The target was the Par3/HAL N-terminal domain-containing protein from Trypanosomatidae.

Target sequence: MRIFVHVREKVIKLECGDGTQNVIWLGNAAMVHYDSSFGQKYGSPKYIQKEGGTMCDPNARVCDVLDDNQHVFAVLDNIEEVVTDA

Starting binder: GLSLKEKYKKAIKRLEEDEEFQRSLGMPKKVKKLIIKFLKKILKMLNKGKSDKKIKKKIKKMHASFAKKGYGADLQIIKRYFNVNIVPLPQ

All structures and changes in binding described here were predicted, not measured.

## Round 1: R80M

R80M was classified as strongly affinity-reducing in the prediction. In the template, the starting binder, Arg80 on helix 5 lay against target Met31, Val32 and Phe38 and hydrogen-bonded to the backbone of Phe38 and Gly43. Its own backbone bonded to Gln40. Methionine has no side-chain hydrogen-bond donors, which may explain why no reliable pose emerged.

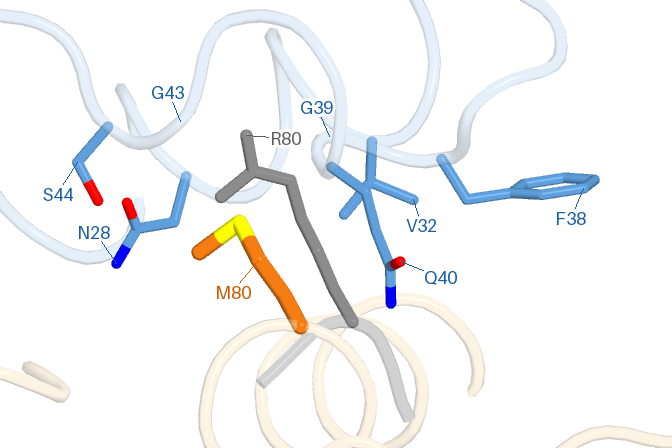
R80M near target Phe38, Gln40 and Gly43, with the old side chain gray, the new one orange and target residues blue. Throughout, dashed lines are the polar contacts of just the one model drawn; a bond that most other predictions lack is treated as absent in the text.

## Round 2: L25E/R80K

When it came to L25E/R80K, predicted binding got much worse. Binder Leu25, on helix 2, had bonded through its backbone to target Asn28. Glutamate put a charge there, while lysine replaced Arg80's broad guanidinium with a single amine. The complex could not be modelled convincingly, and either substitution could have been responsible.

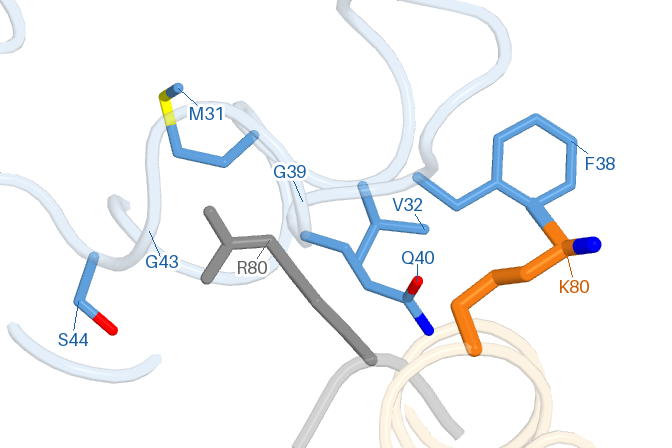
R80K beside target Met31, Phe38 and Gly43.

## Round 3: D74Y/R80K

With D74Y/R80K, the binder was expected to bind far less tightly. Its Asp74, on helix 5, had hydrogen-bonded to target Trp25, an arrangement that bulky tyrosine might not reproduce. However, the pose was uncertain and Arg80 had changed too, so tyrosine's own effect remained unknown.

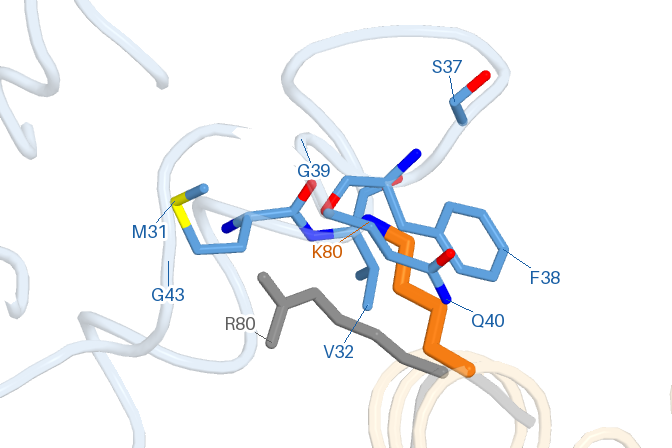
R80K overlaid on the template's pose, near target Val32, Phe38 and Gly43.

## Round 4: P28M/R80K

Once P28M/R80K was introduced, the design became a much weaker binder in the model, with no dependable placement. Binder Pro28 had rested against target Gln21 from a loop, which methionine would make more flexible. Suspicion fell on R80K, the substitution shared with the previous two rounds.

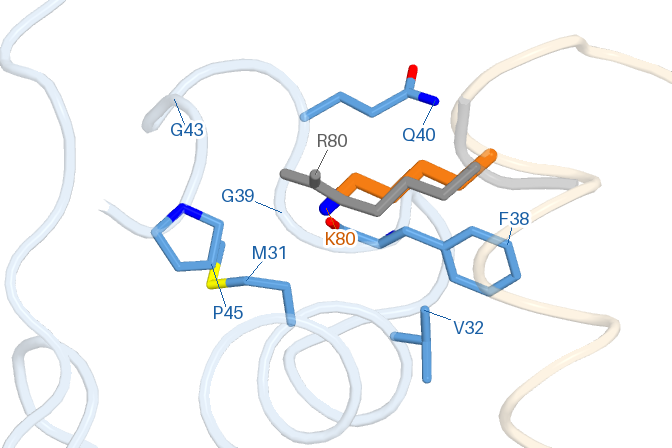
R80K superimposed on the template's pose, near target Phe38, Gln40 and Gly43.

## Round 5: L4E/P28E

L4E/P28E was computed to be affinity-enhancing and became the template. Where binder Pro28 had touched target Gln21, Glu28 lay against Thr20 and hydrogen-bonded to it, a natural pairing of carboxylate and hydroxyl. Position 4, on helix 1, made no consistent target contact before or after. The new bond was a plausible cause, though neither substitution was tested alone.

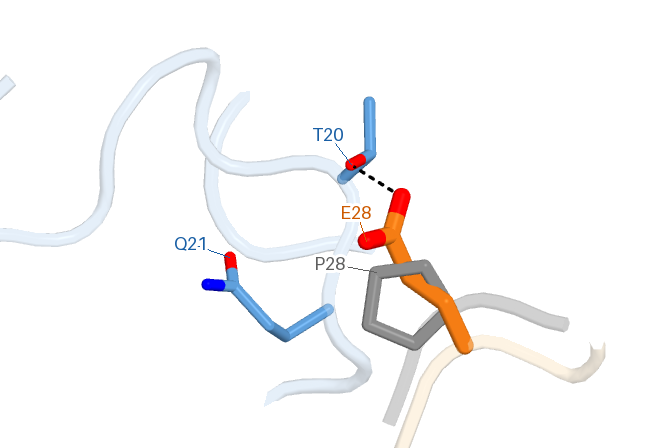
P28E beside target Thr20 and Gln21.

## Round 6: L25W/I77H

As for L25W/I77H, modelled binding got worse. The binder's new Trp25 kept the backbone bond to target Asn28 and pressed against target Trp25, Asn28 and Val32. Binder Ile77 had covered target Trp25, Asn28 and Ala29, but the more polar histidine made no lasting contact.

The pose shifted, bringing binder Ala73 against target Ala29 and Val32 and adding a bond from Arg80 to target Gln40. Binder Ser24 and Gly26 lost their backbone bonds, and Lys79 left target Phe38. The added packing apparently did not make up for these losses.

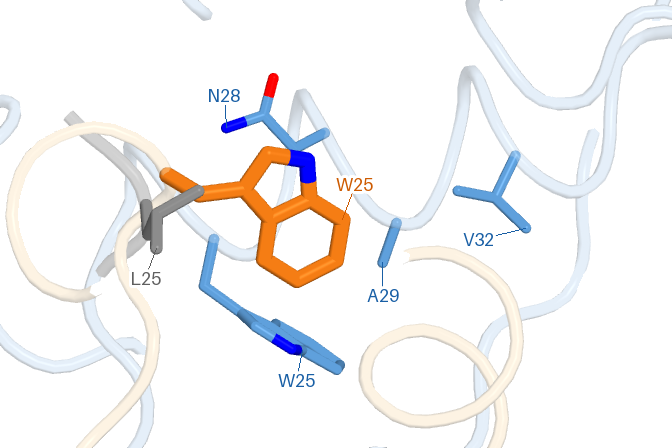
L25W among target Trp25, Asn28, Ala29 and Val32.

## Round 7: S24V/G26S

With S24V/G26S, binding was predicted to be far weaker, and no trustworthy pose was found. Binder Ser24 on helix 2 and Gly26 in the following loop had made backbone bonds to target Asn28 and Asn22, respectively. Valine is a poor fit for helices, and serine restricts a backbone more than glycine, so either could have disturbed this segment.

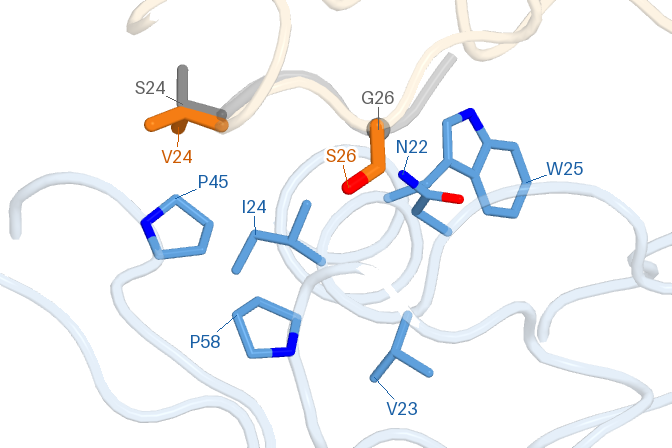
S24V/G26S laid onto the template's pose, near target Asn22, Ile24 and Trp25.

## Round 8: S24R

Once S24R was introduced, the design became a tighter binder in the prediction and took over as template. Binder Arg24 preserved the backbone bond to target Asn28 and also reached Val82, so its length probably helped. Elsewhere, binder Arg80 gained a hydrogen bond to target Ser44 and stopped packing against Gln40.

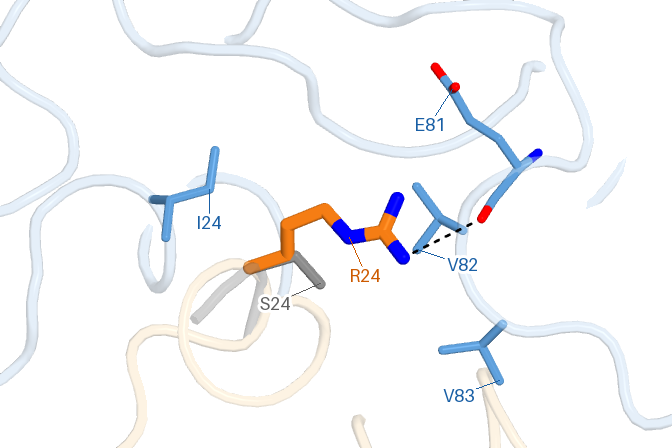
S24R near target Ile24, Glu81 and Val82.

## Round 9: R80K

R80K by itself was classed as sharply reducing predicted affinity, leaving no credible pose. Lysine kept the positive charge, but probably could not span the target's Phe38 and Gly43 backbone and Ser44 as arginine had. Together with R80M, this pointed to a need for the guanidinium itself, and could account for rounds 2 to 4.

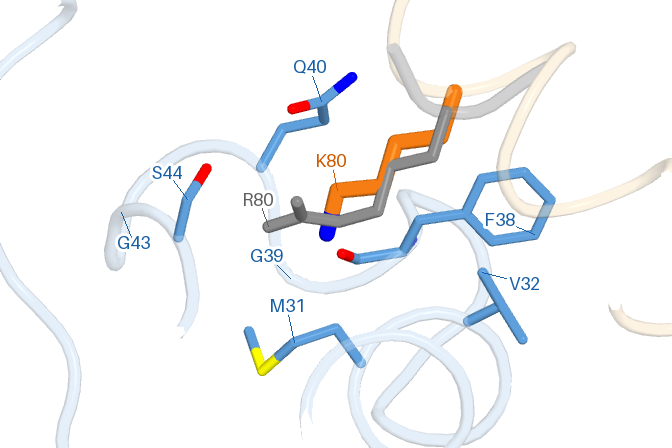
R80K placed on the template's pose, near target Phe38, Gly43 and Ser44.

## Round 10: R23F/R24K

When it came to R23F/R24K, computed binding got worse. On binder helix 2, Arg23 had only grazed target Ile24 and Asn59, whereas phenylalanine settled against Pro58 and Asn59. Lys24 retained the backbone bond to target Asn28 but lost the Val82 contact. That loss may have outweighed the new packing, although the substitutions were not separated.

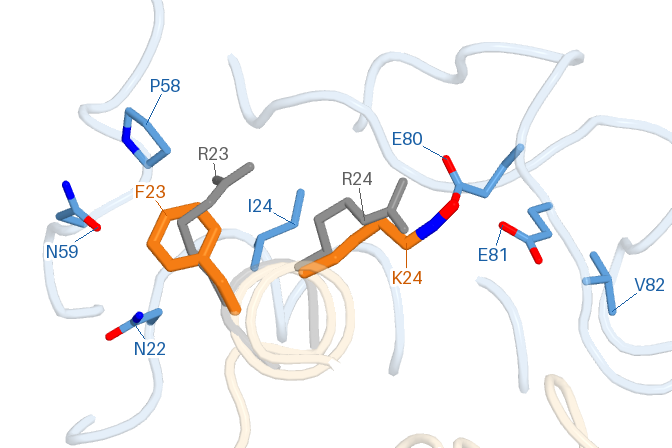
R23F/R24K near target Pro58, Asn59 and Val82.

## Round 11: G26V

With G26V, the binder was expected to bind much less tightly and could not be placed with confidence. Its Gly26 had bonded backbone to backbone with target Asn22. As with serine earlier, a side chain may have crowded this close approach or disfavored the loop's shape.

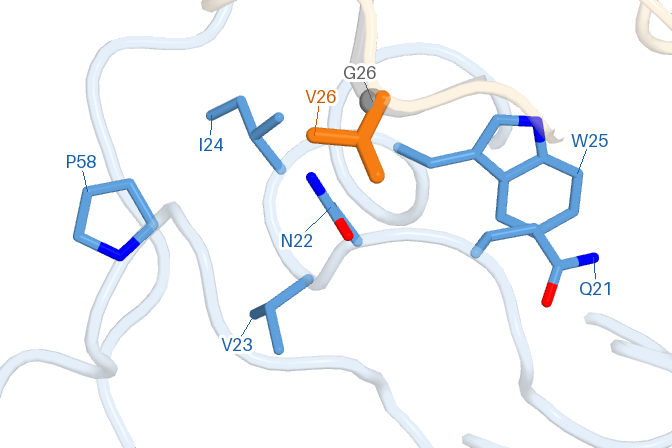
G26V overlaid on the template's pose, near target Gln21, Asn22 and Trp25.

## Round 12: L25V

Once L25V was introduced, the design became a far weaker binder in the model, without a reliable pose. Binder Leu25 had bonded to target Asn28 through its backbone, so the contacts did not explain this. Perhaps beta-branched valine unsettled the end of helix 2, since tryptophan had preserved that bond.

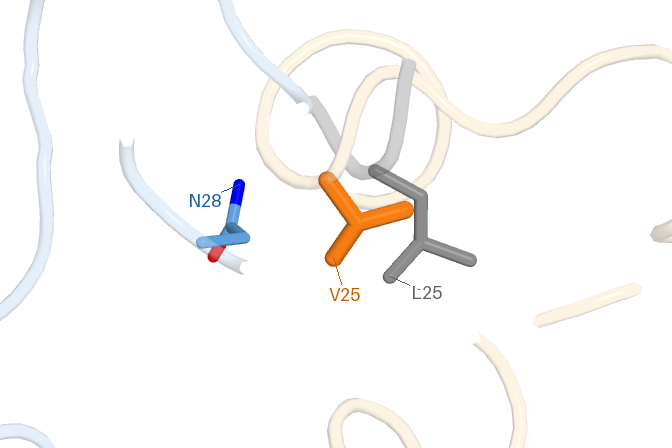
L25V beside target Asn28.

## Round 13: K10T/Y81V

K10T/Y81V was predicted to be strongly affinity-reducing, and its pose was unresolved. Binder Lys10, on helix 1, had merely brushed target Thr84. Tyr81, on helix 5, had hydrogen-bonded to target Asn28 and leaned on Asn28 and Val82. Valine lacks both the ring and the hydroxyl, making Y81V the likelier, though unproven, cause.

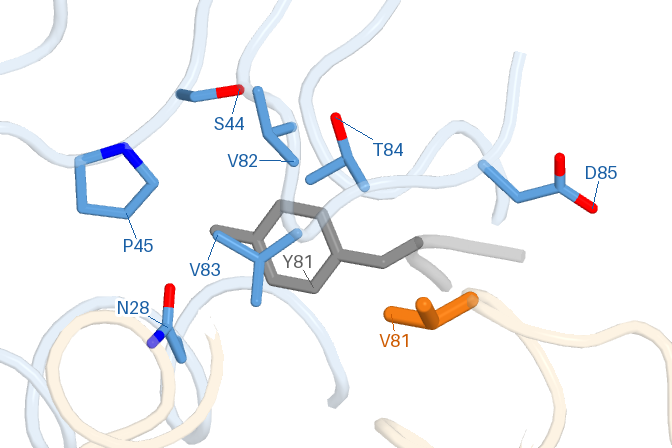
Y81V near target Asn28, Pro45 and Val82.

## Round 14: R14E/F82N

As for R14E/F82N, predicted binding got much worse, with no convincing complex. Binder Arg14 on helix 1 had scarcely reached target Thr84, while Phe82 on helix 5 had lain against target Val83. Losing that hydrophobic contact might have mattered, but the charge reversal or missing ring could also have disturbed the binder's fold.

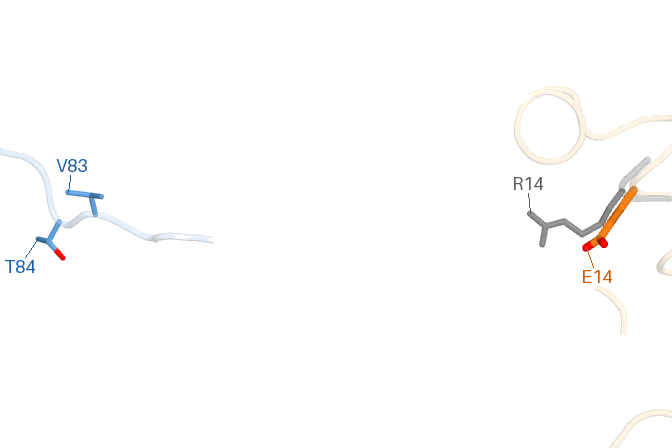
R14E near target Val83 and Thr84.

## Round 15: A73D

With A73D, the binder was expected to bind more tightly, and this became the template. Its Ala73, on helix 5, had hardly touched target Trp25. Aspartate instead sat against target His33 and hydrogen-bonded to it. Pairing a carboxylate with the imidazole probably supplied the gain, even though binder Arg80 lost its contact with target Val32.

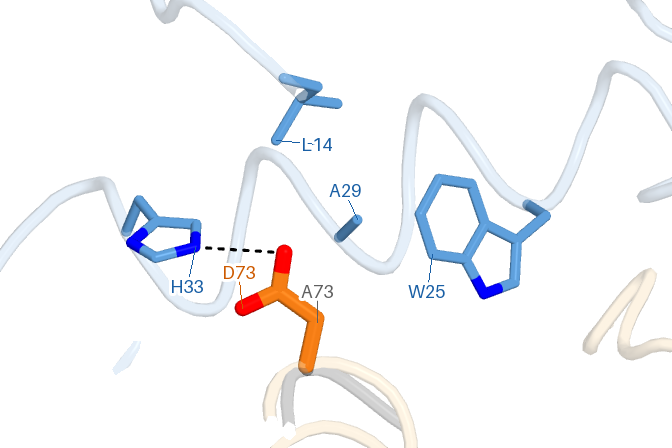
A73D near target Trp25, Ala29 and His33.

## Round 16: R24L

Once R24L was introduced, the design became a much weaker binder in the prediction. In this template, binder Arg24 hydrogen-bonded to the backbone of target Pro45 and formed a salt bridge with target Asp77. Leucine could do neither and kept only the backbone bond to Asn28, suggesting that arginine's polar tip mattered as well as its reach.

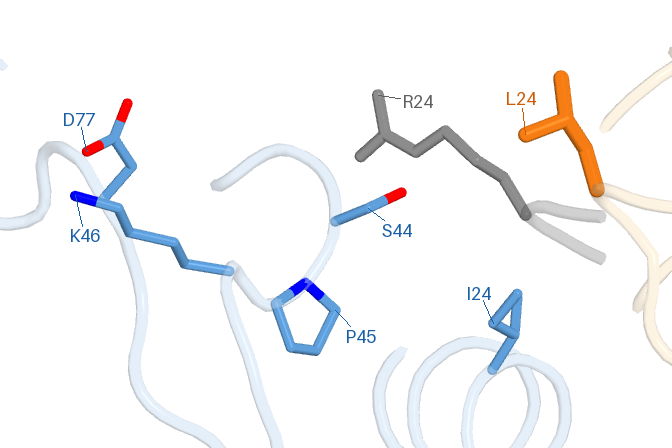
R24L near target Ile24, Pro45 and Asp77.

## Round 17: Y81I

Y81I was computed to be affinity-reducing. Binder Tyr81 had both packed against and hydrogen-bonded to target Asn28, whereas isoleucine only skimmed Val83. Binder Arg24 also lost its salt bridge to target Asp77, and Lys79 its contact with Phe38. Consistent with round 13, a shorter aliphatic side chain seemed a poor replacement for tyrosine.

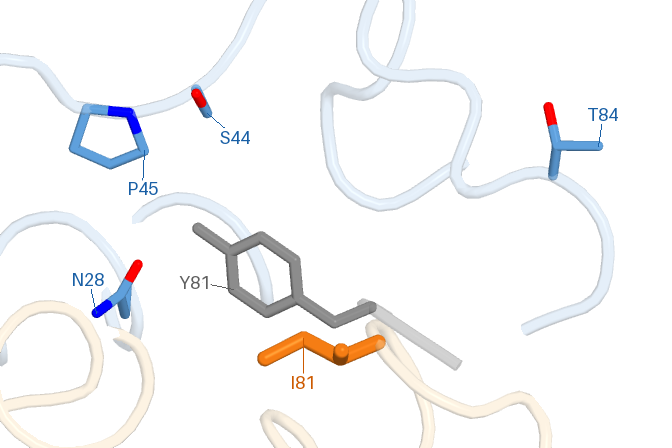
Y81I near target Asn28, Ser44 and Pro45.

## What the predictions favored

The best design was the round 15 template, carrying L4E/S24R/P28E/A73D. It had a confidently modelled interface and was predicted to bind far better than the starting binder.

Final binder: GLSEKEKYKKAIKRLEEDEEFQRRLGMEKKVKKLIIKFLKKILKMLNKGKSDKKIKKKIKKMHASFAKKGYGDDLQIIKRYFNVNIVPLPQ

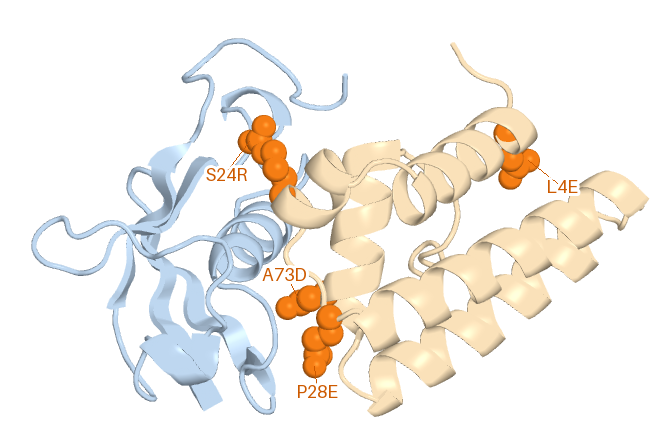
The final complex, with the target pale blue, the binder pale orange and side chains changed from the start shown as orange spheres.

On binder helix 5, the predictions favored Arg80 bonding to the target backbone at Phe38 and Gly43, and Tyr81 engaging Asn28. Hydrophobic Ile77 covered target Trp25, Asn28, Ala29 and Val32, with Gln76 on Val32 and Lys79 on Phe38. Acidic Asp73 and Asp74 paired with target His33 and Trp25.

On helix 2 and its loop, they favored Arg24 reaching target Pro45 and Asp77, with Leu25 and Gly26 supplying backbone bonds to Asn28 and Asn22. Glu28 offered an acceptor to target Thr20, though its benefit was seen only alongside L4E.

The predictions argued against lysine or methionine at binder position 80, leucine at 24, valine at 25 or 26, and isoleucine at 81. Histidine at 77 and replacements for Asp74 or Phe82 also appeared in weaker predicted binders, but only in pairs, so their individual costs remained uncertain.